Substitutions in a nanobody against a Methylophaga MobA-like protein

The target was the MobA-like NTP transferase domain-containing protein from Methylophaga.

Target sequence: MALEKVAPIILAAGKSTRFGSNKLLAEVEFKGITQALLLHTLSPWLDVFERVYLVTPKENQLIEEACHSIDHSIEFIKAEQSELGMGHSLAAGVEACHSSQGYLIGLADMPMIEPEILENLVNKLEQGFPIAAPYFEGRRGHPVAFSQIYRDALLALSGDVGAKSILLENEKLIEKVNVKSSSVLTDIDLKSDLSVLS

Starting nanobody, numbered sequentially along the chain: QVQLQESGGGLVQAGGSLRLSCAASGNIFRILLMGWYRQAPGKEREFVASITSNGKIFYADSVKGRFTISRDNAKNTVYLQMNSLKPEDTAVYYCAVPVRQRDPGPRIFAYWGQGTQVTVSS

Backbone model:
């Protein structure tokens, strides 16, 4: 059976109250295109990966409908216990994946991530680094690449902090990918934030 | 907890060889990989080589063909055979071992040895 080398996982199961029911579905203009925020986030990932694993709430019909034009490129993973925290959502994504090298884990509300950052993080896993993450001016951002050796630890995650405990306890093993853009730190929370995306 | 003891460092002439070892002991459920890193004075720590629990081996480009990593699972020990040594290889060499101490659980603790000095004279 052919395994994916690095499994791209995007977490979209978080609650959002700032745009009404779900900010990921709010239509926004970015780079001359008006579409759901989620689709802006997915675009650079689909430049790099043939298929992306999208971890959603159990009730995900609106998300699937928003992605209908690209549904052949998305593997939807329902996180049955997403209310219990981001750790459960990440574990659900990892459980659904088969990978020979590891996982690239990102957030669904970060539309400014460029494809080159994704490629660089994948390359670090291919070179044998256990963990790789982007850094802007000394601050760790997203997405984060985890080697396959962390699979069992990722599967055991729970609570609201996601993989933060692994990152803290393995900090000296994190290969830093220094970037010149704050895109890796920038999530979109409000409609006014979207007006500055040019 | 877990202790790592490196040994095998020393002073060697360029072109020579050294063999480093690192033994892990203590509260270990599973070792995820065993790796070697090095740090020269005034420089950031850099990756040298690693071997995963399922036997995959990785090398930094600067050491490929000259260094060989191996492990003895019965002794929880990793080795680094360093041949054709260059002055640029001069550094403190550290082993690093991310460990699970419990099953089940998400916690992985990365343990580091105290380091062993390798000095390559020209």
């Amino acid at each position: 059976m052919a395994l994916e080398k690095v499994a791209p996982i995007i977490l979209a199961a978080g609650k959002s109250t700032r745009f009404g029911s779900n900010k990921l579905l709010a239509e926004v203009e970015f780079k001359g295109i008006t579409q759901a925020l989620l689709l802006h986030t997915l675009s650079p990932w689909l430049d790099v990966f043939e298929r992306v694993y999208l971890v959603t709430p159990k009730e995900n019909q609106l998300i699937e409908e928003a992605c209908h034009s690209i549904d052949h490129s998305i593997e939807f993973i329902k996180a049955e216990q997403s209310e219990l925290g981001m750790g459960h959502s990440l574990a659900a994504g990892v459980e659904a994946c088969h990978s020979s090298q590891g996982y690239l884990i990102g957030l669904a509300d970060m539309p400014m991530i460029e494809p080159e950052i994704l490629e660089n993080l994948v390359n670090k896993l291919e070179q044998g680094f256990p963990i790789a993450a982007p850094y802007f001016e000394g601050r760790r951002g997203h997405p984060v690449a985890f080697s396959q050796i962390y699979r069992d630890a990722l599967l055991a995650l729970s609570g609201d902090v996601g993989a933060k405990s692994i990152l803290l306890e393995n900090e000296k093993l994190i290969e830093k990918v220094n970037v010149k853009s704050s895109s890796v730190l920038t999530d979109i929370d409000l409609k006014s934030d979207l007006s500055v995306l040019s | 907890q877990v202790q790592l003891q490196e040994s095998g460092g020393g002073l060697v002439q360029a072109g020579g060889s050294l063999r480093l070892s690192c033994a892990a002991s203590g509260n270990i459920f599973r070792i995820l990989l065993m790796g070697w890193y090095r740090q020269a004075p005034g420089k950031e720590r850099e990756f040298v080589a690693s071997i995963t629990s399922n036997g995959k081996i990785f090398y930094a480009d600067s050491v490929k063909g000259r260094f060989t990593i191996s492990r003895d699972n019965a002794k929880n020990t990793v080795y680094l055979q360093m041949n054709s040594l260059k002055p640029e290889d001069t550094a403190v060499y550290y082993c690093a071992v991310p460990v699970r101490q419990r099953d089940p659980g998400p916690r992985i603790f990365a343990y580091w040895g105290q380091g062993t000095q390798v000095t390559v004279s020209s």

All structures and binding outcomes here were computed, not measured.

The first candidate, F109K in CDR3, gave reason to expect far weaker binding. F109 had rested against target E169, and with lysine the nanobody could not be placed reliably. A positive charge beside a glutamate looks attractive, but the ring probably supplied packing or loop support that lysine could not.

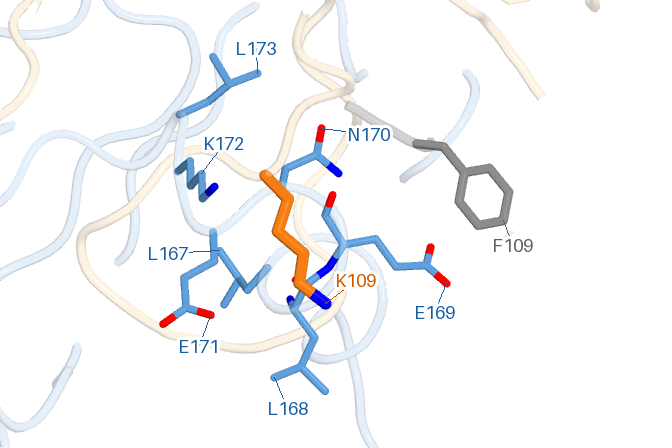
F109K laid onto the earlier pose near target E169 and N170, with the old side chain gray, the new one orange and target residues blue. In every panel, a dashed line is a polar contact in that particular model; the text counts only contacts that most of the models share.

For A110L, also in CDR3, the predicted change in binding was a large decrease. A110 had made a backbone-to-backbone hydrogen bond with target E169 while nestling against target N170 and L173. No dependable pose emerged for the variant. With the main chains so close, there was probably no room for leucine.

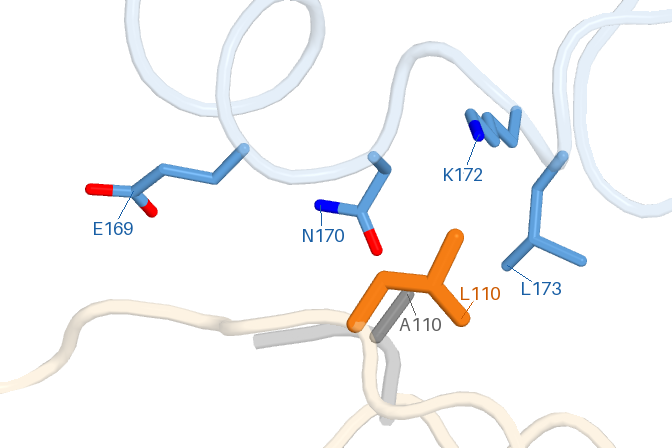
A110L beside target E169, N170, K172 and L173.

Against the incumbent, still the starting design, I108P was predicted to be much the weaker binder. I108 in CDR3 had lain against target Y150, A153 and N170, with a backbone hydrogen bond to N170. The variant's placement was uncertain, but proline plausibly offered less hydrophobic bulk and constrained the loop.

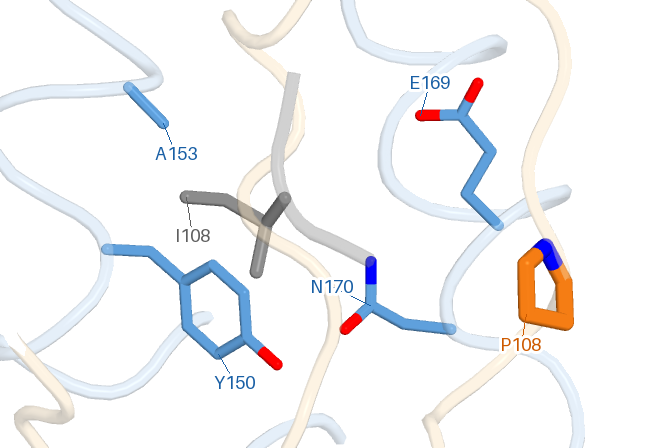
I108P laid onto the earlier pose near target Y150, A153 and N170.

When S50Q was modeled in CDR2, the complex was greatly destabilized. S50 had only grazed target G128, and the glutamine variant found no convincing orientation. So slight a contact did not explain so large a loss.

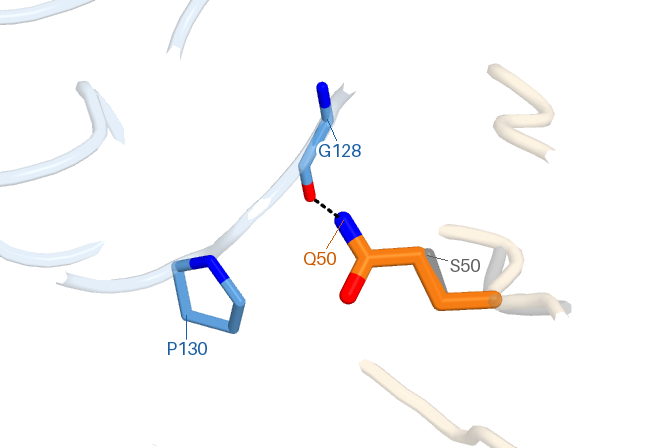
S50Q beside target G128 and P130.

F58L, another CDR2 substitution, hurt predicted binding. F58 had leaned on target Q127 and G128, where a helix gives way to a loop. The leucine variant could not be positioned with confidence. A flat ring may cover the exposed backbone at a glycine better than a branched side chain does.

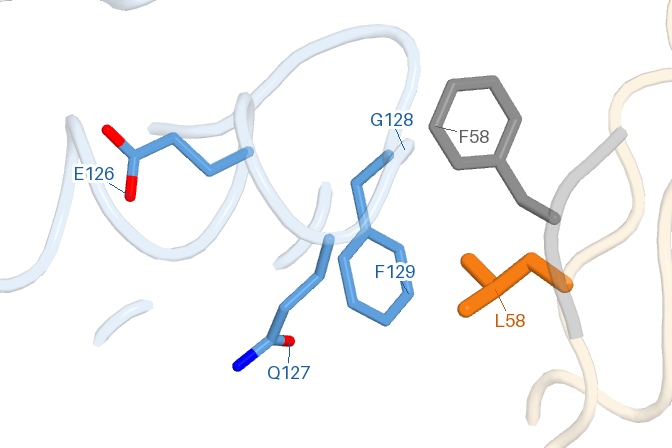
F58L beside target E126, Q127, G128 and F129.

With R100A in CDR3, there was reason to expect stronger binding, and this candidate became the incumbent. R100 had formed a salt bridge with target D152, whereas alanine made no consistent contact, and binder D103 now sat near that same acidic residue. Losing an attraction and bringing like charges together did not explain the gain. Perhaps the loop settled more easily without the long arginine.

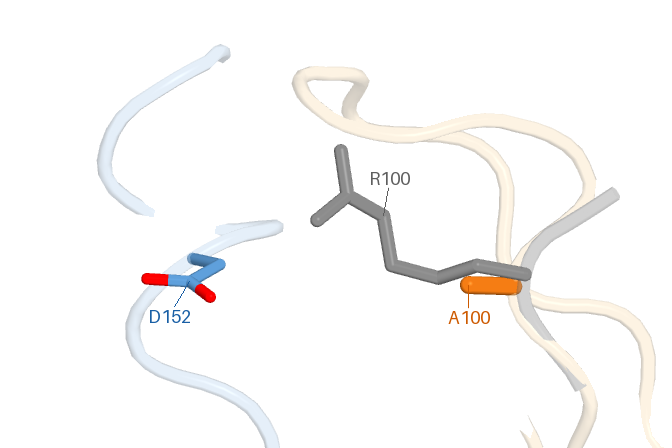
R100A near target D152.

F109K was tried again, now on top of R100A, and computed binding fell sharply. The ring's contact with target E169 again gave way to an uncertain pose, suggesting that the preference for phenylalanine did not depend on residue 100.

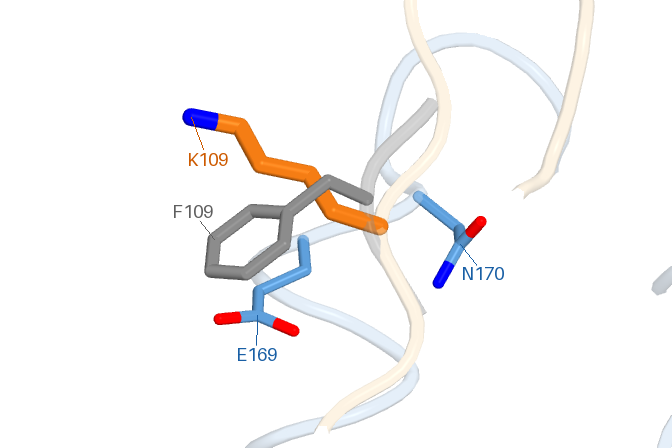
F109K beside target E169 and N170.

Compared with the incumbent, G105E in CDR3 was predicted to be the weaker binder. Glycine had brushed target D152, A153 and A156, while glutamate brushed only A156. Binder L32 lost its packing against target Y150, binder R107 lost its packing against target E169, and binder D103 was no longer near D152. An added negative charge near D152, or the loss of glycine's flexibility, may have shifted the loop.

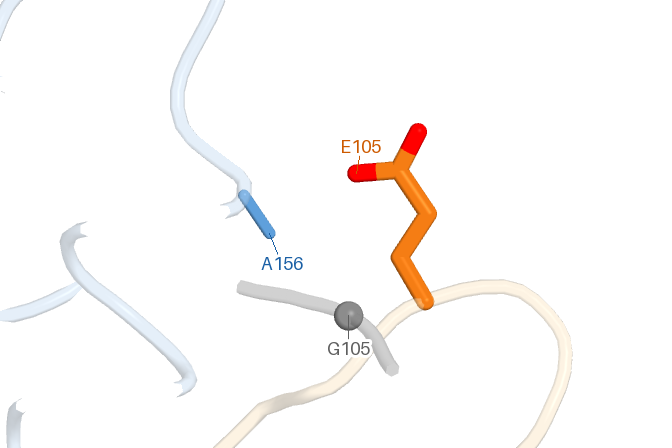
G105E near target A156.

Modeling R30H in CDR1 destabilized the complex. R30 had made a salt bridge with target D152, and histidine kept no lasting contact. Being shorter and mostly uncharged, it presumably could not stand in for arginine.

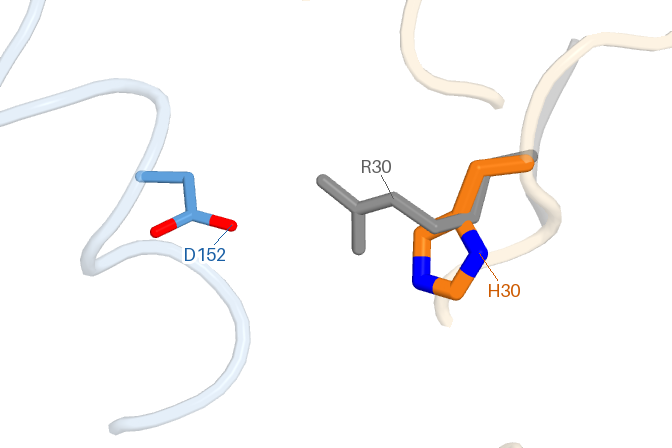
R30H near target D152.

A96L, at the base of CDR3, badly hurt predicted binding. Alanine had just reached target L173, and the variant gave no trustworthy pose. A larger hydrophobe might seem a way to close that gap, but it may instead have crowded the foot of the nanobody's own loop.

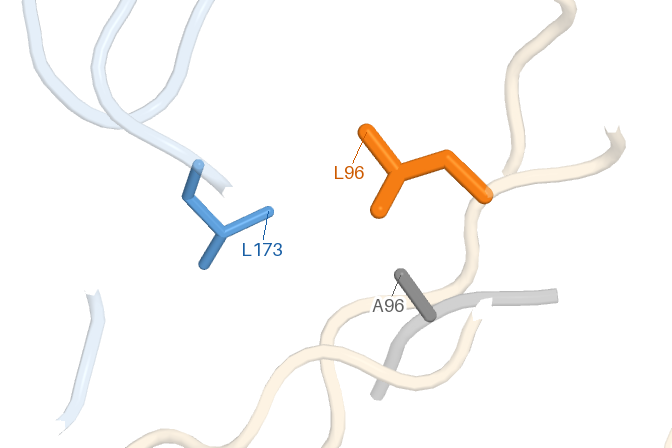
A96L near target L173.

S50A was expected from its model to make binding far weaker. The serine's glancing contact with target G128 disappeared, and the nanobody adopted a different pose. Since both a larger and a smaller replacement fared poorly, serine's compact size and hydroxyl may together have supported the binding face, though its target contact alone did not show why.

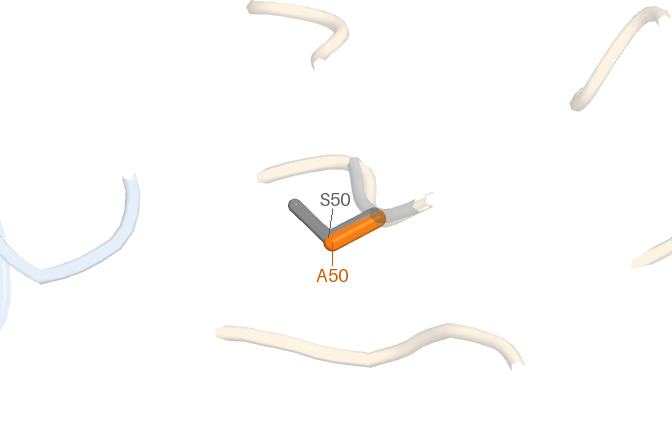
S50A with the old binder laid onto the new pose and no target residue near enough to draw.

For I108L, the computed change in binding was a decrease. Leucine retained the backbone hydrogen bond to target N170 and the contact with target Y150, but traded packing against target A153 and N170 for I149. Binder L32 and R107 also stopped packing against target Y150 and E169, respectively, and binder D103 drew away from target D152. Moving the side chain's branch point apparently changed the fit, so shape seemed to matter beyond hydrophobicity.

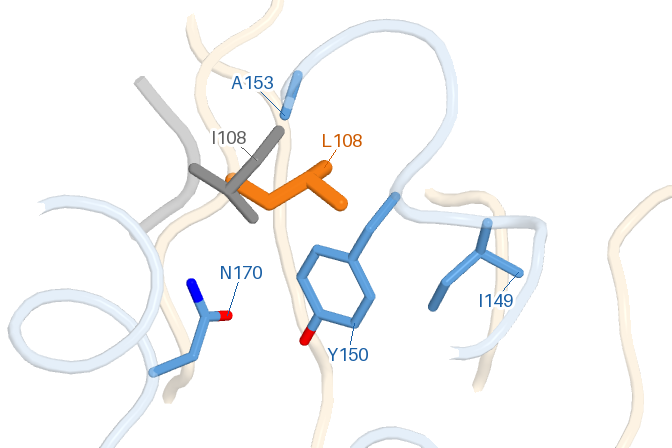
I108L among target I149, Y150, A153 and N170.

The R30Q candidate was predicted to bind more weakly than the incumbent. The salt bridge to target D152 vanished with nothing persistent in its place, and binder L32, R107 and D103 changed as they had with I108L. Glutamine is polar but neutral, so this result and R30H together suggested that charge and reach were useful here in this incumbent.

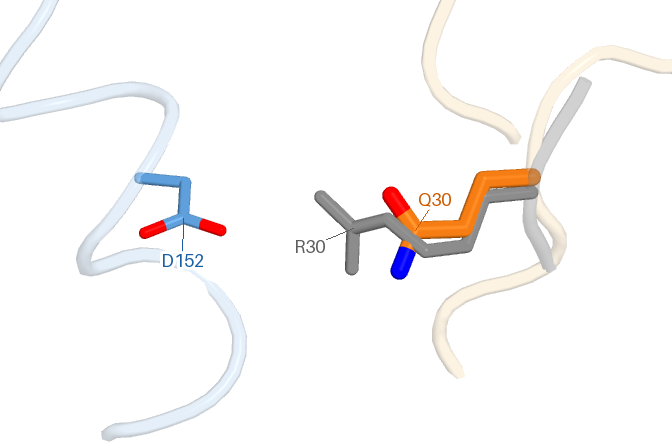
R30Q near target D152.

When P98A in CDR3 was modeled, the complex was stabilized, and the substitution joined R100A in a new incumbent. Proline had pressed against target L173, whereas alanine only skimmed target I149, Y150, N170 and L173. Binder D103 left its unfavorable position near target D152, but the salt bridge from binder R30 to D152 and the packing of binder L32 against target Y150 went too. The contacts did not clearly account for the gain, though a freer backbone and less charge repulsion may have helped.

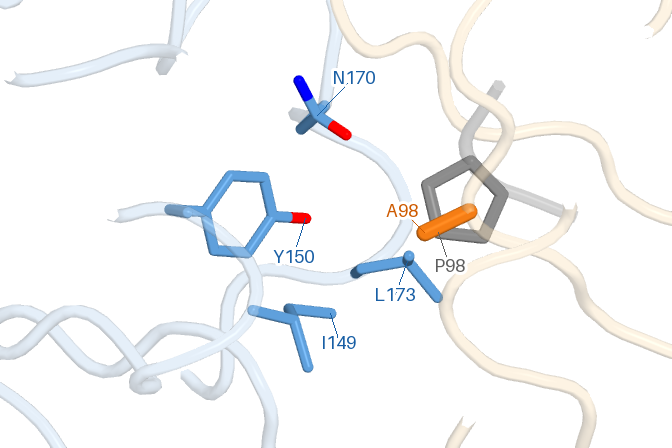
P98A among target I149, Y150, N170 and L173.

I108P, retested with both alanines in place, hurt predicted binding, and the incumbent stood. Proline sat against target Y150, A153 and N170 and kept the backbone hydrogen bond to N170, presumably through its carbonyl, since it has no amide hydrogen. Binder R30 regained its salt bridge to target D152, while binder P106 lost its packing against target A156. The penalty was milder than before, perhaps because the loop could now better absorb a rigid residue.

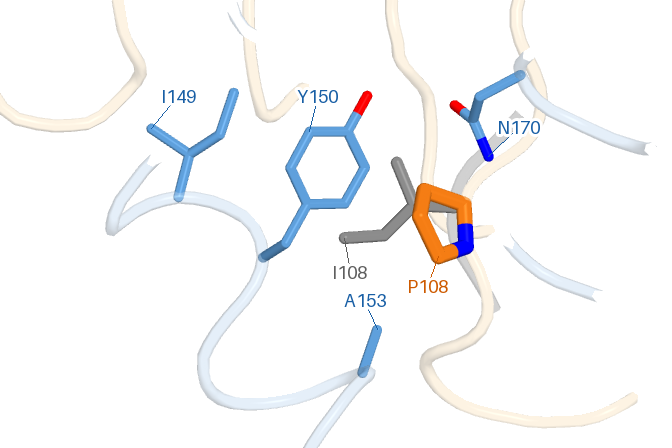
I108P among target I149, Y150, A153 and N170.

The best design overall carried P98A and R100A. It was predicted to bind far better than the start, with moderate confidence in the modeled interface.

Final sequence: QVQLQESGGGLVQAGGSLRLSCAASGNIFRILLMGWYRQAPGKEREFVASITSNGKIFYADSVKGRFTISRDNAKNTVYLQMNSLKPEDTAVYYCAVAVAQRDPGPRIFAYWGQGTQVTVSS

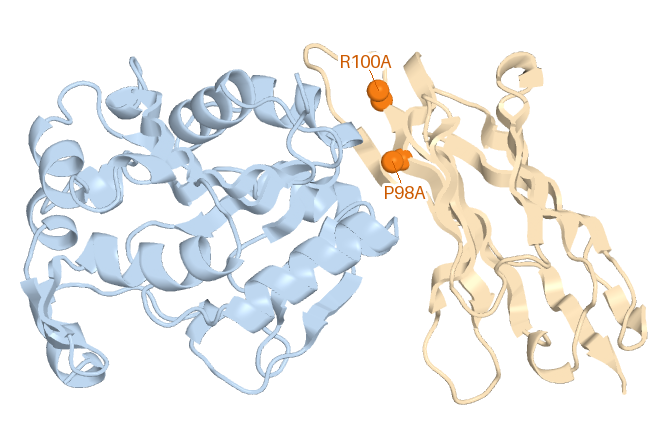
The final complex, with the target pale blue, the binder pale orange and the side chains from P98A and R100A as orange spheres.

For this target, the predictions favored a largely hydrophobic face secured by backbone hydrogen bonds from CDR3. They preferred isoleucine at binder position 108 against target Y150 and A153, phenylalanine at 109 against target E169, and a small residue at 110, where the main chains met. In CDR2 they preferred an aromatic ring at 58 over target Q127 and G128, and serine at 50. Alanine was favored at 98 and 100, although it made little contact. Arginine at 30 beat histidine and glutamine, but its salt bridge was absent from the best design.

The rest of the modeled interface came from positions that were never varied. Binder L32, L33 and T52 gathered around target I149, binder F47 met target F129, and binder P106 lay against target D152 and A156. Binder R107 formed a salt bridge with target E169, and binder W112 covered target K172 and L173.

The predictions argued against added bulk at binder positions 96 and 110, proline or leucine at 108, glutamate at 105, and giving up the ring at 58 or 109, even for a seemingly complementary charge at 109.